The target is a polyketide cyclase from Gammaproteobacteria.

Target sequence: MTNSKIEFESFIKAHWSQEDKANAEAALTFVQQIMNDHNFDAIRDRFKGKNYKQHNRNMADGIEGVIKTMSDLVKNAPEFSYDVKYVFVDGAHVIVHSHATLKAAHRDDDSKGMNIIDTWKVEDGELVEHWDAVQGISMDMRLYNLFAGGKVRNTNGVF

Starting minibinder sequence: GPLTFEELFFDFVDKVTSFIMRVAVASDEGDDADYAIKVLNAAIKTKDADIISAVVMFVEHEIREGAFSPADEKRVRAVIKKAQAEAEKEYRKQ

In silico complex, binder last:
């Protein structure tokens, strides 16, 4: 009953430049730390004094917004985890496509949880900007998203 | 000072959201119909007519959208009847 572990080497593509590989690794390290390990102290330290522009309106801007949202979520769902399926890199942008689940029992069942696509912009090894699209698959997640989705925590717009 | 309508509304939304998440985490196995029954029964136990009514409304909407097989719909509707009766009982207490 453990949270997902990302095996970064399995996502490396032959066509990625050295910079592409570094950008993908920066994004997947972040995903592992915050979405799977829930190591908010490590994330706070990593982003201290740094900007993180958030386009998901349900989160406050900056890294503290992501930390707040995730810490509230894991209080009730400590097994919340991303199972990363695909990683794409194009220049400074990394796209991560994941199956998110609340419980270890749900990991291999793609009728459960959420379909999540995250995009990060990476500058000089730092994740500086984030977008996402989230679709609840199971009824519990569709109901959760219905009630959670009305809050506006930042005004950064879509792009 | 007293809460505004908007503050009261979003306090209620937060309460329902937390309730939904707690039931989802308590559910190890089962499909959407099993979740619907669990969340309806949990709502009944709260004795909170507003939570019960919100859950009933969502589950009825899922039925209308075709989310359940006919057999599952029958199981879920039986619990909706219990939930509606409990909500009515609780509203009468005001």
């Amino acid at each position: 009953m453990t949270n997902s572990k990302i095996e970064f080497e399995s996502f490396i593509k032959a066509h990625w430049s050295q910079e592409d590989k570094a950008n993908a690794e920066a994004a997947l390290t972040f995903v592992q730390q915050i979405m799977n390990d829930h190591n908010f102290d490590a994330i706070r330290d990593r982003f201290k004094g740094k900007n993180y522009k958030q386009h998901n309106r349900n989160m406050a801007d900056g890294i503290e917004g992501v930390i707040k949202t995730m810490s509230d979520l894991v209080k009730n769902a400590p097994e919340f985890s991303y199972d990363v399926k695909y990683v794409f890199v194009d220049g400074a942008h990394v796209i991560v496509h994941s199956h998110a689940t609340l419980k270890a029992a749900h990991r291999d069942d793609d009728s459960k949880g959420m379909n999540i696509i995250d995009t990060w912009k990476v500058e000089d090894g730092e994740l500086v900007e984030h977008w996402d699209a989230v679709q609840g698959i199971s009824m519990d997640m569709r109901l959760y998203n219905l009630f959670a989705g009305g809050k506006v925590r930042n005004t950064n717009g879509v792009f | 000072g007293p809460l505004t309508f908007e503050e009261l509304f979003f306090d209620f939304v937060d309460k329902v959201t937390s309730f939904i998440m707690r039931v989802a985490v308590a559910s190890d196995e089962g499909d959407d119909a099993d979740y619907a029954i669990k969340v309806l029964n949990a709502a009944i136990k709260t004795k909170d007519a507003d939570i019960i009514s919100a859950v009933v409304m969502f589950v009825e909407h899922e039925i209308r959208e075709g989310a359940f097989s006919p057999a599952d719909e029958k199981r879920v509707r039986a619990v909706i009847k219990k939930a509606q009766a409990e909500a009515e009982k609780e509203y009468r207490k005001q």

All structures and binding outcomes here are predictions from modeled complexes, not measurements.

## Design 1: I20R

I20R made predicted binding much weaker. In the binder's first helix, Ile20 had rested against the target's Leu143, Tyr144 and Phe147, whereas the arginine variant could not be placed reliably on the target. A charged group was probably too costly to bury in this hydrophobic patch. The starting design remained the parent sequence.

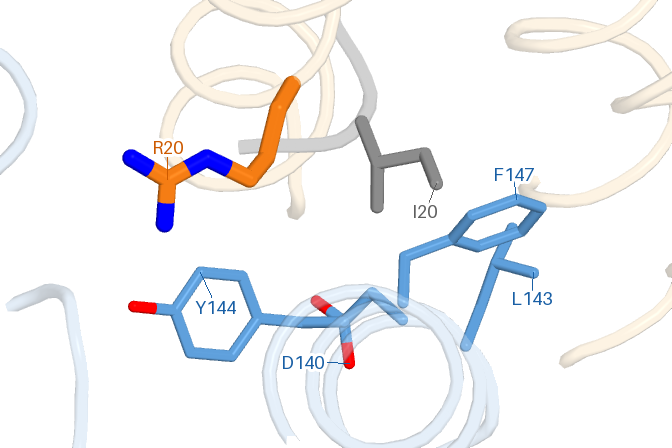
I20R laid onto the earlier pose, with the old side chain in gray, the new one in orange, and target Asp140, Leu143, Tyr144 and Phe147 in blue. Dashes in these pictures mark polar contacts in a single prediction; the text follows the consensus of the predictions, so the two can differ.

## Design 2: F9Q

F9Q brought a predicted gain and entered the parent sequence. Neither side chain at this helix 1 position held a lasting contact with the target. Farther along the helix, however, binder Val13 met target Lys151, binder Asp14 formed a salt bridge with target Arg153, and binder Thr17 reached target Phe147. The benefit may have been indirect, through the seating of the helix.

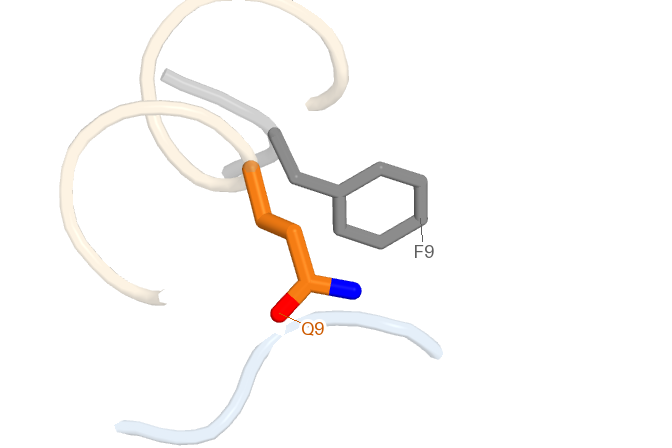
F9Q, with the old binder laid onto the new pose and no target residue near enough to draw.

## Design 3: D32M

Computed binding went down with D32M, and the edit was dropped. Binder Asp32, in helix 2, had touched target Met139, hydrogen-bonded to its backbone and formed a salt bridge with target Arg142. Methionine kept only the packing, and binder Gly30 also lost its backbone hydrogen bond to target Lys112. Giving up these polar contacts with no polar replacement plausibly caused the loss.

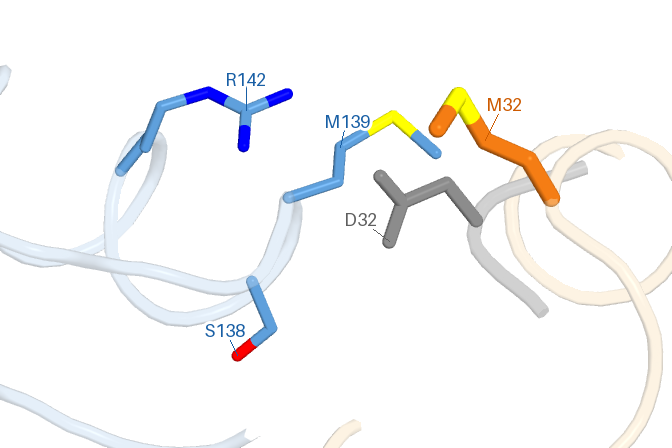
D32M beside target Ser138, Met139 and Arg142.

## Design 4: D14N/V25R/A54G

D14N/V25R/A54G was far inferior by the score, so the parent sequence stood. In binder helix 1, Asn14 gave up the aspartate's salt bridges to target Lys151 and Arg153. Binder Arg25 added a hydrogen bond to the backbone of target Asn76 but lost the valine's contact with target Ala77. In binder helix 3, Gly54 only grazed target Phe147, against which alanine had packed. Lost charge pairing, poorer packing and a helix loosened by glycine could each have contributed, but no edit was tested alone.

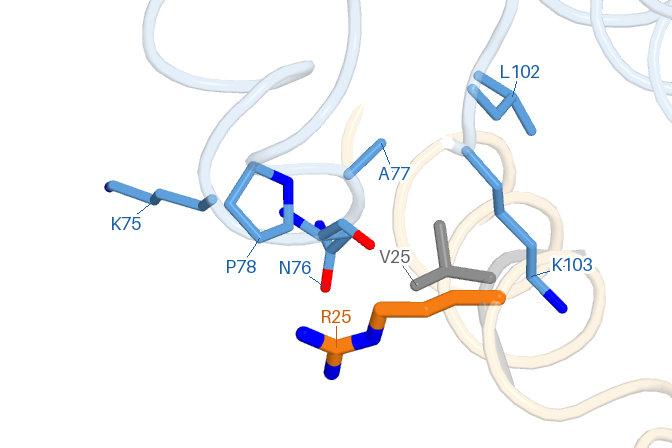
V25R among target Lys75, Asn76, Ala77, Pro78, Leu102 and Lys103.

## Design 5: M21Y

M21Y caused a large predicted loss and was not kept. From binder helix 1, Met21 had nestled among target Leu73, Asn76, Leu102 and Tyr144. Tyrosine still touched Leu73 and Tyr144 and hydrogen-bonded to the target backbone at Asp72 and Leu73, but it left Asn76 and Leu102. Binder Asp14, Thr17 and Val25 each lost a contact too, suggesting that the rigid ring fitted poorly and disturbed the helix's seating.

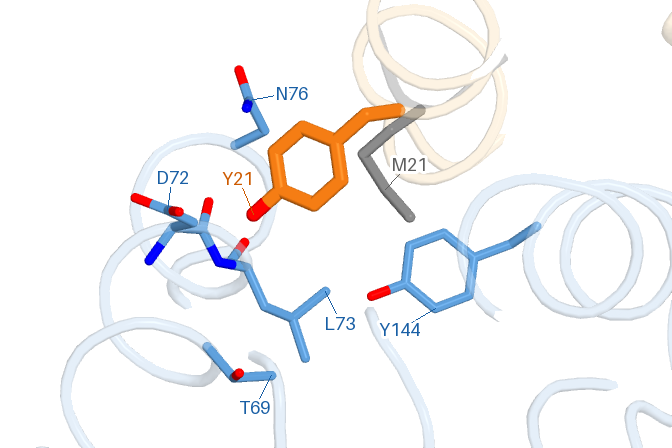
M21Y near target Thr69, Asp72, Leu73, Asn76 and Tyr144, with the old binder laid onto the new pose.

## Design 6: F10L

With F10L, predicted binding was essentially unchanged. In binder helix 1, leucine lay against target Arg153, which Phe10 had only brushed, while binder Phe58 lost touch with target Leu146. The aromatic ring at position 10 appeared dispensable, though the parent sequence kept it.

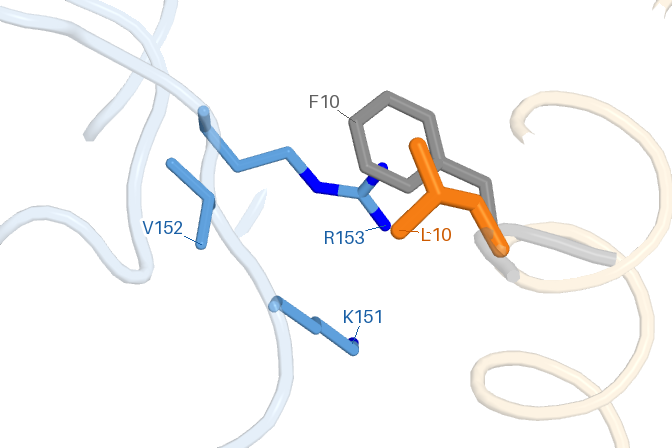
F10L next to target Lys151, Val152 and Arg153.

## Design 7: M21G/D28H/E29R

Computed binding fell sharply with M21G/D28H/E29R, and all three edits were discarded. No dependable bound arrangement emerged. Glycine removed the binder side chain that had filled the space among target Leu73, Asn76, Leu102 and Tyr144. In the binder's loop, Asp28 had only skimmed target Lys103, and Glu29 had no consistent partner. The emptied pocket was a plausible cause, but a less negative loop near target lysines could also have hurt.

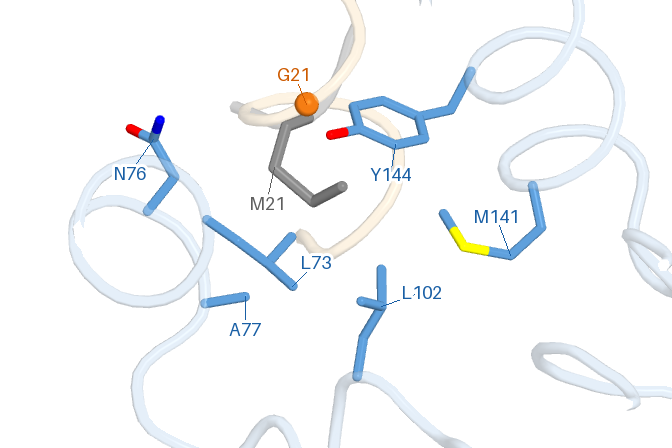
M21G laid onto the earlier pose, with target Leu73, Asn76, Ala77, Leu102, Met141 and Tyr144.

## Design 8: G30D

Predicted binding was stronger with G30D, which was carried forward. In the binder's loop, Gly30 had held target Lys112 through a backbone hydrogen bond, and aspartate replaced this with a salt bridge. Binder Phe10 and Met57 gained contacts with target Lys151 and Phe147, respectively. The new charge pair and packing may have outweighed the loss of binder Asp32's polar bonds to target Met139 and Arg142.

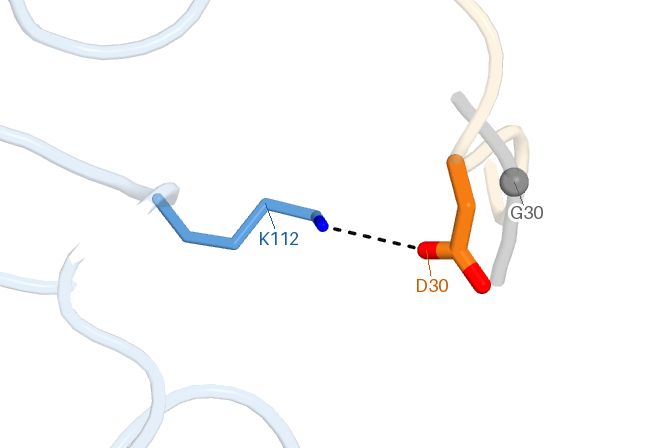
G30D with target Lys112.

## Design 9: F58Q

F58Q proved far inferior by the score and was set aside. In binder helix 3, Phe58 had lain against target Met139 and Leu143. Glutamine instead sat against target Leu143, Leu146 and Phe147, and binder Phe12 lost its contact with Phe147. These nonpolar side chains offered the amide no hydrogen-bond partner, which probably made it costly to bury.

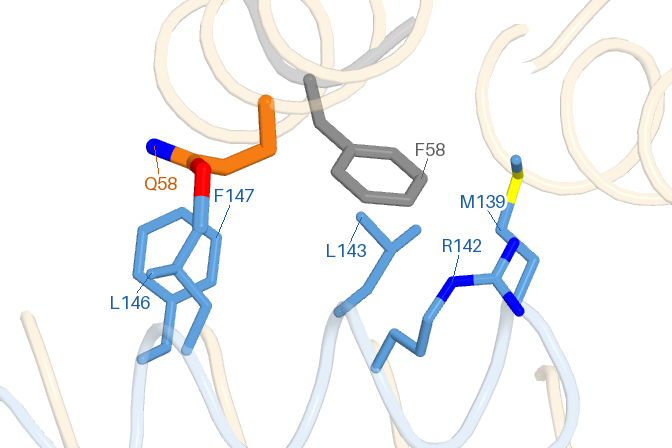
F58Q facing target Met139, Arg142, Leu143, Leu146 and Phe147.

## Design 10: F10E/M21I/F58V

Computed binding went up with F10E/M21I/F58V, and this design became the parent sequence. Binder Glu10 formed a salt bridge with target Arg153, whereas phenylalanine had leaned on target Lys151. Binder Ile21 preserved the methionine's contacts with target Leu73, Asn76, Leu102 and Tyr144. Binder Val58 left target Met139 and packed against Leu143, Leu146 and Phe147. Elsewhere, binder Asp14 gained a salt bridge to target Lys68.

No single edit could be credited. Still, valine touched the same residues as glutamine had in design 9, which suggested that polarity, more than the missing ring, lay behind that earlier loss.

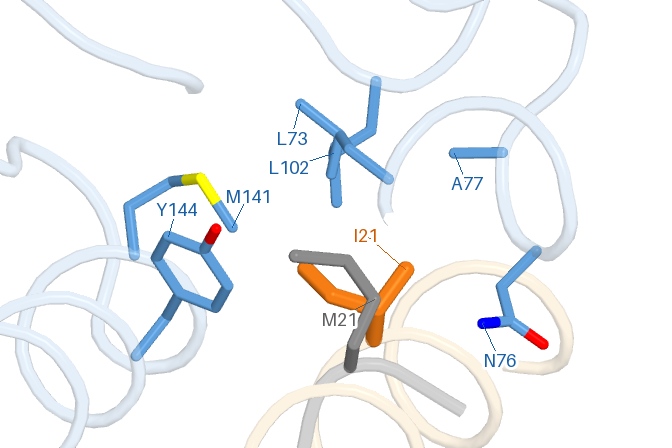
M21I among target Leu73, Asn76, Ala77, Leu102, Met141 and Tyr144.

## Design 11: V13I

V13I scored about level with the parent sequence and was not adopted. The larger side chain in binder helix 1 kept the valine's contact with target Phe147 and also reached target Lys151, but binder Phe12 came away from Phe147. The added bulk seemed only to redistribute the packing.

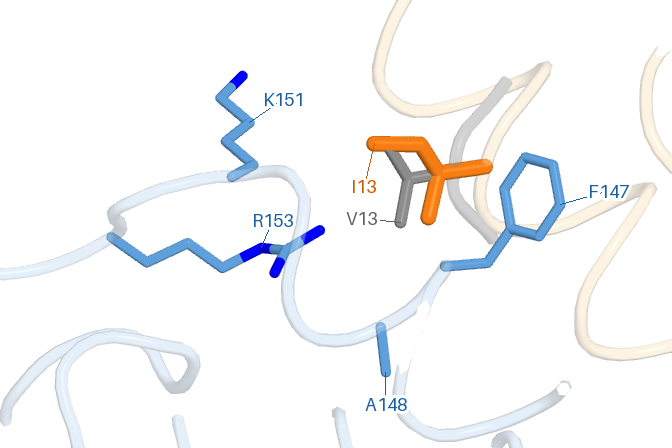
V13I near target Phe147, Ala148, Lys151 and Arg153.

## Design 12: E29A

E29A produced neither a clear predicted gain nor a loss, so Glu29 stayed. Both side chains at this binder loop position made only glancing contact with target Lys112, and the charge appeared to contribute little. Binder Asp30 lost a backbone hydrogen bond to that lysine at no evident cost.

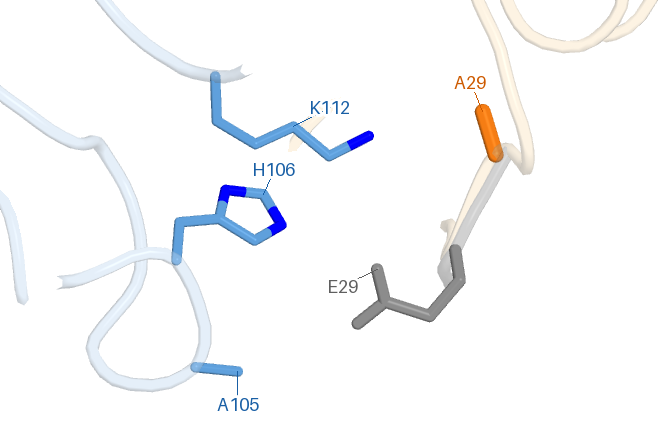
E29A beside target Ala105, His106 and Lys112.

## Design 13: I20L

I20L was superior by the score and joined the parent sequence. In binder helix 1, Ile20 had been touching target Leu143 and Tyr144, while leucine settled against Phe147. Binder Gln9 gained a hydrogen bond to target Lys151 and binder Asp30 re-formed its salt bridge with target Lys112, although binder Glu10, Asp14 and Thr17 each lost a contact. Unlike arginine, leucine kept the position hydrophobic, and its different branching and greater helix propensity may have improved the fit.

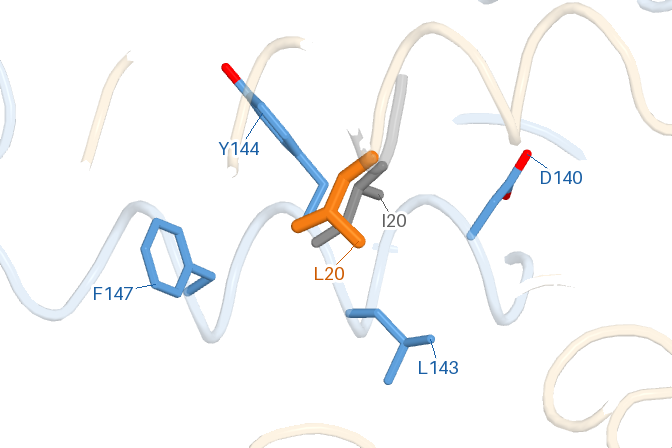
I20L with target Asp140, Leu143, Tyr144 and Phe147.

## Design 14: R22S

Computed binding held steady with R22S, and the parent sequence kept arginine. In binder helix 1, Arg22 had lain against target Asn76, and serine hydrogen-bonded to the same residue. Either way of meeting this polar side chain seemed adequate.

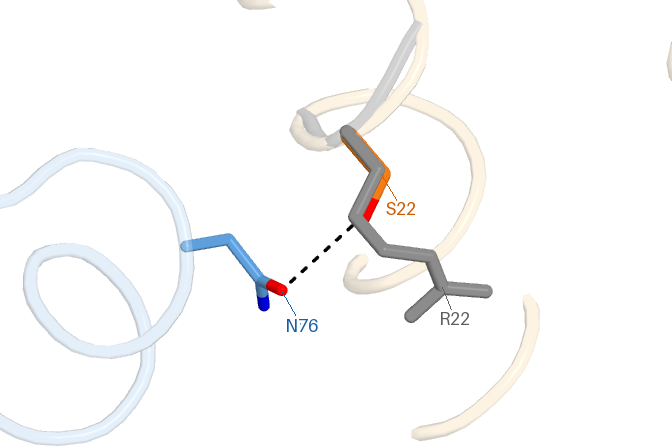
R22S next to target Asn76.

## Design 15: E29W

E29W left predicted binding about the same and was not retained. Where binder Glu29 had scarcely reached target Lys112, tryptophan spread from the loop across target His106, Lys112 and Asp140. Binder Asp30 meanwhile lost its salt bridge to Lys112, which may have offset the extra packing.

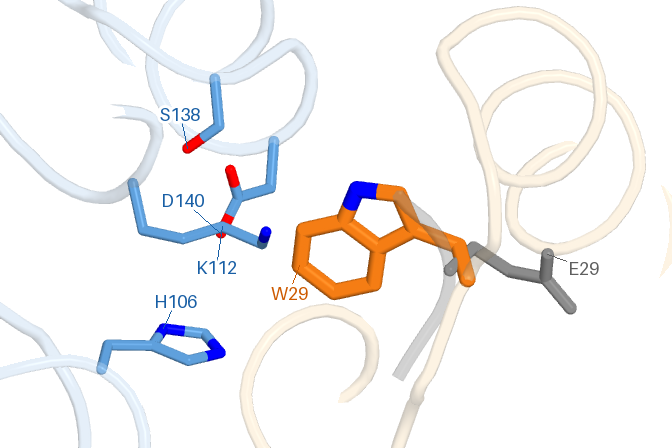
E29W among target His106, Lys112, Ser138 and Asp140.

## Design 16: D30E

D30E was roughly equal by the score, leaving the parent sequence unchanged. The longer acid in the binder's loop kept the salt bridge to target Lys112, suggesting that charge mattered more than length. Target Lys151 traded a hydrogen bond with binder Gln9 for a salt bridge with binder Glu10, and binder Thr17 regained contact with target Ala148.

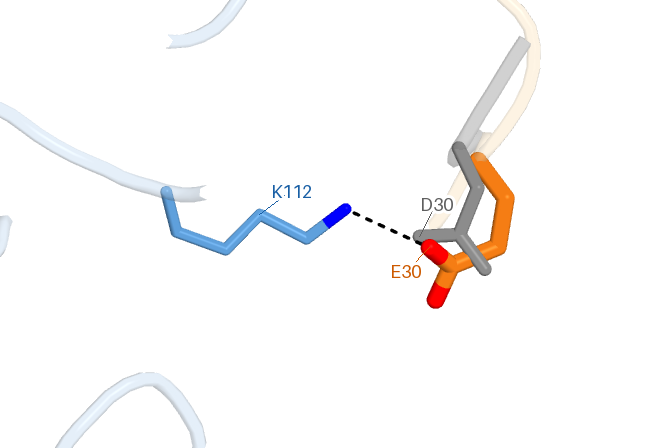
D30E with target Lys112.

## The best design and what the predictions favored

Design 13 was the best overall. It carried F9Q/F10E/I20L/M21I/G30D/F58V, had a confidently modeled interface, and was predicted to bind far more strongly than the starting design.

Final sequence: GPLTFEELQEDFVDKVTSFLIRVAVASDEDDDADYAIKVLNAAIKTKDADIISAVVMVVEHEIREGAFSPADEKRVRAVIKKAQAEAEKEYRKQ

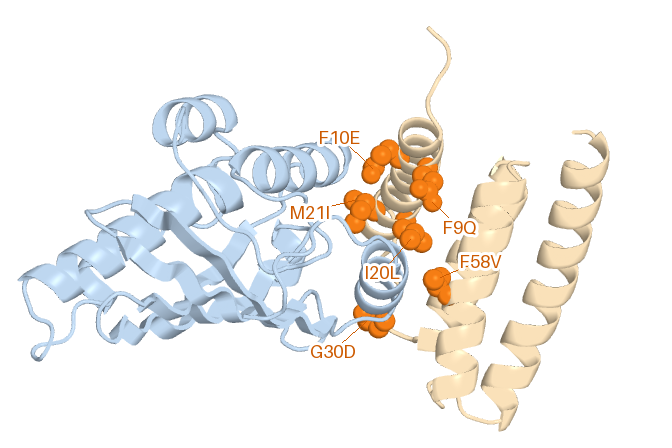
The whole final complex, with the target in pale blue, the binder in pale orange and the side chains that differ from the start as orange spheres.

The predictions favored a nonpolar binder face over the target's Met139, Leu143, Tyr144, Leu146 and Phe147. Binder Phe12, Val13, Val16, Thr17, Leu20, Ala54 and Val58 surrounded Phe147, while binder Tyr35 and Phe68 covered Met139. Binder position 20 did best with leucine. Position 21 accepted methionine or isoleucine in the pocket beside target Leu73 and Leu102, and position 58 accepted phenylalanine or valine, although Ile21 and Val58 were introduced only in combination.

Around that core, the predictions favored acidic binder residues facing basic target residues. In the final model these binder–target pairs were Glu10–Arg153, Asp14–Lys68, Asp28–Lys103, Asp30–Lys112, Asp32–Arg142 and Glu62–Arg142. Single edits supported an acid at positions 30 and 32, with either aspartate or glutamate serving at 30. Glutamine was preferred to phenylalanine at binder position 9, while positions 22 and 29 tolerated quite different side chains.

The predictions argued against arginine at binder position 20, tyrosine at 21, glutamine at 58 and, less strongly, methionine at 32. Both combinations that put glycine at a helical contact position also gave large predicted losses, though glycine's share was not isolated. Extra bulk at positions 13 and 29 reached more target residues but brought no predicted gain.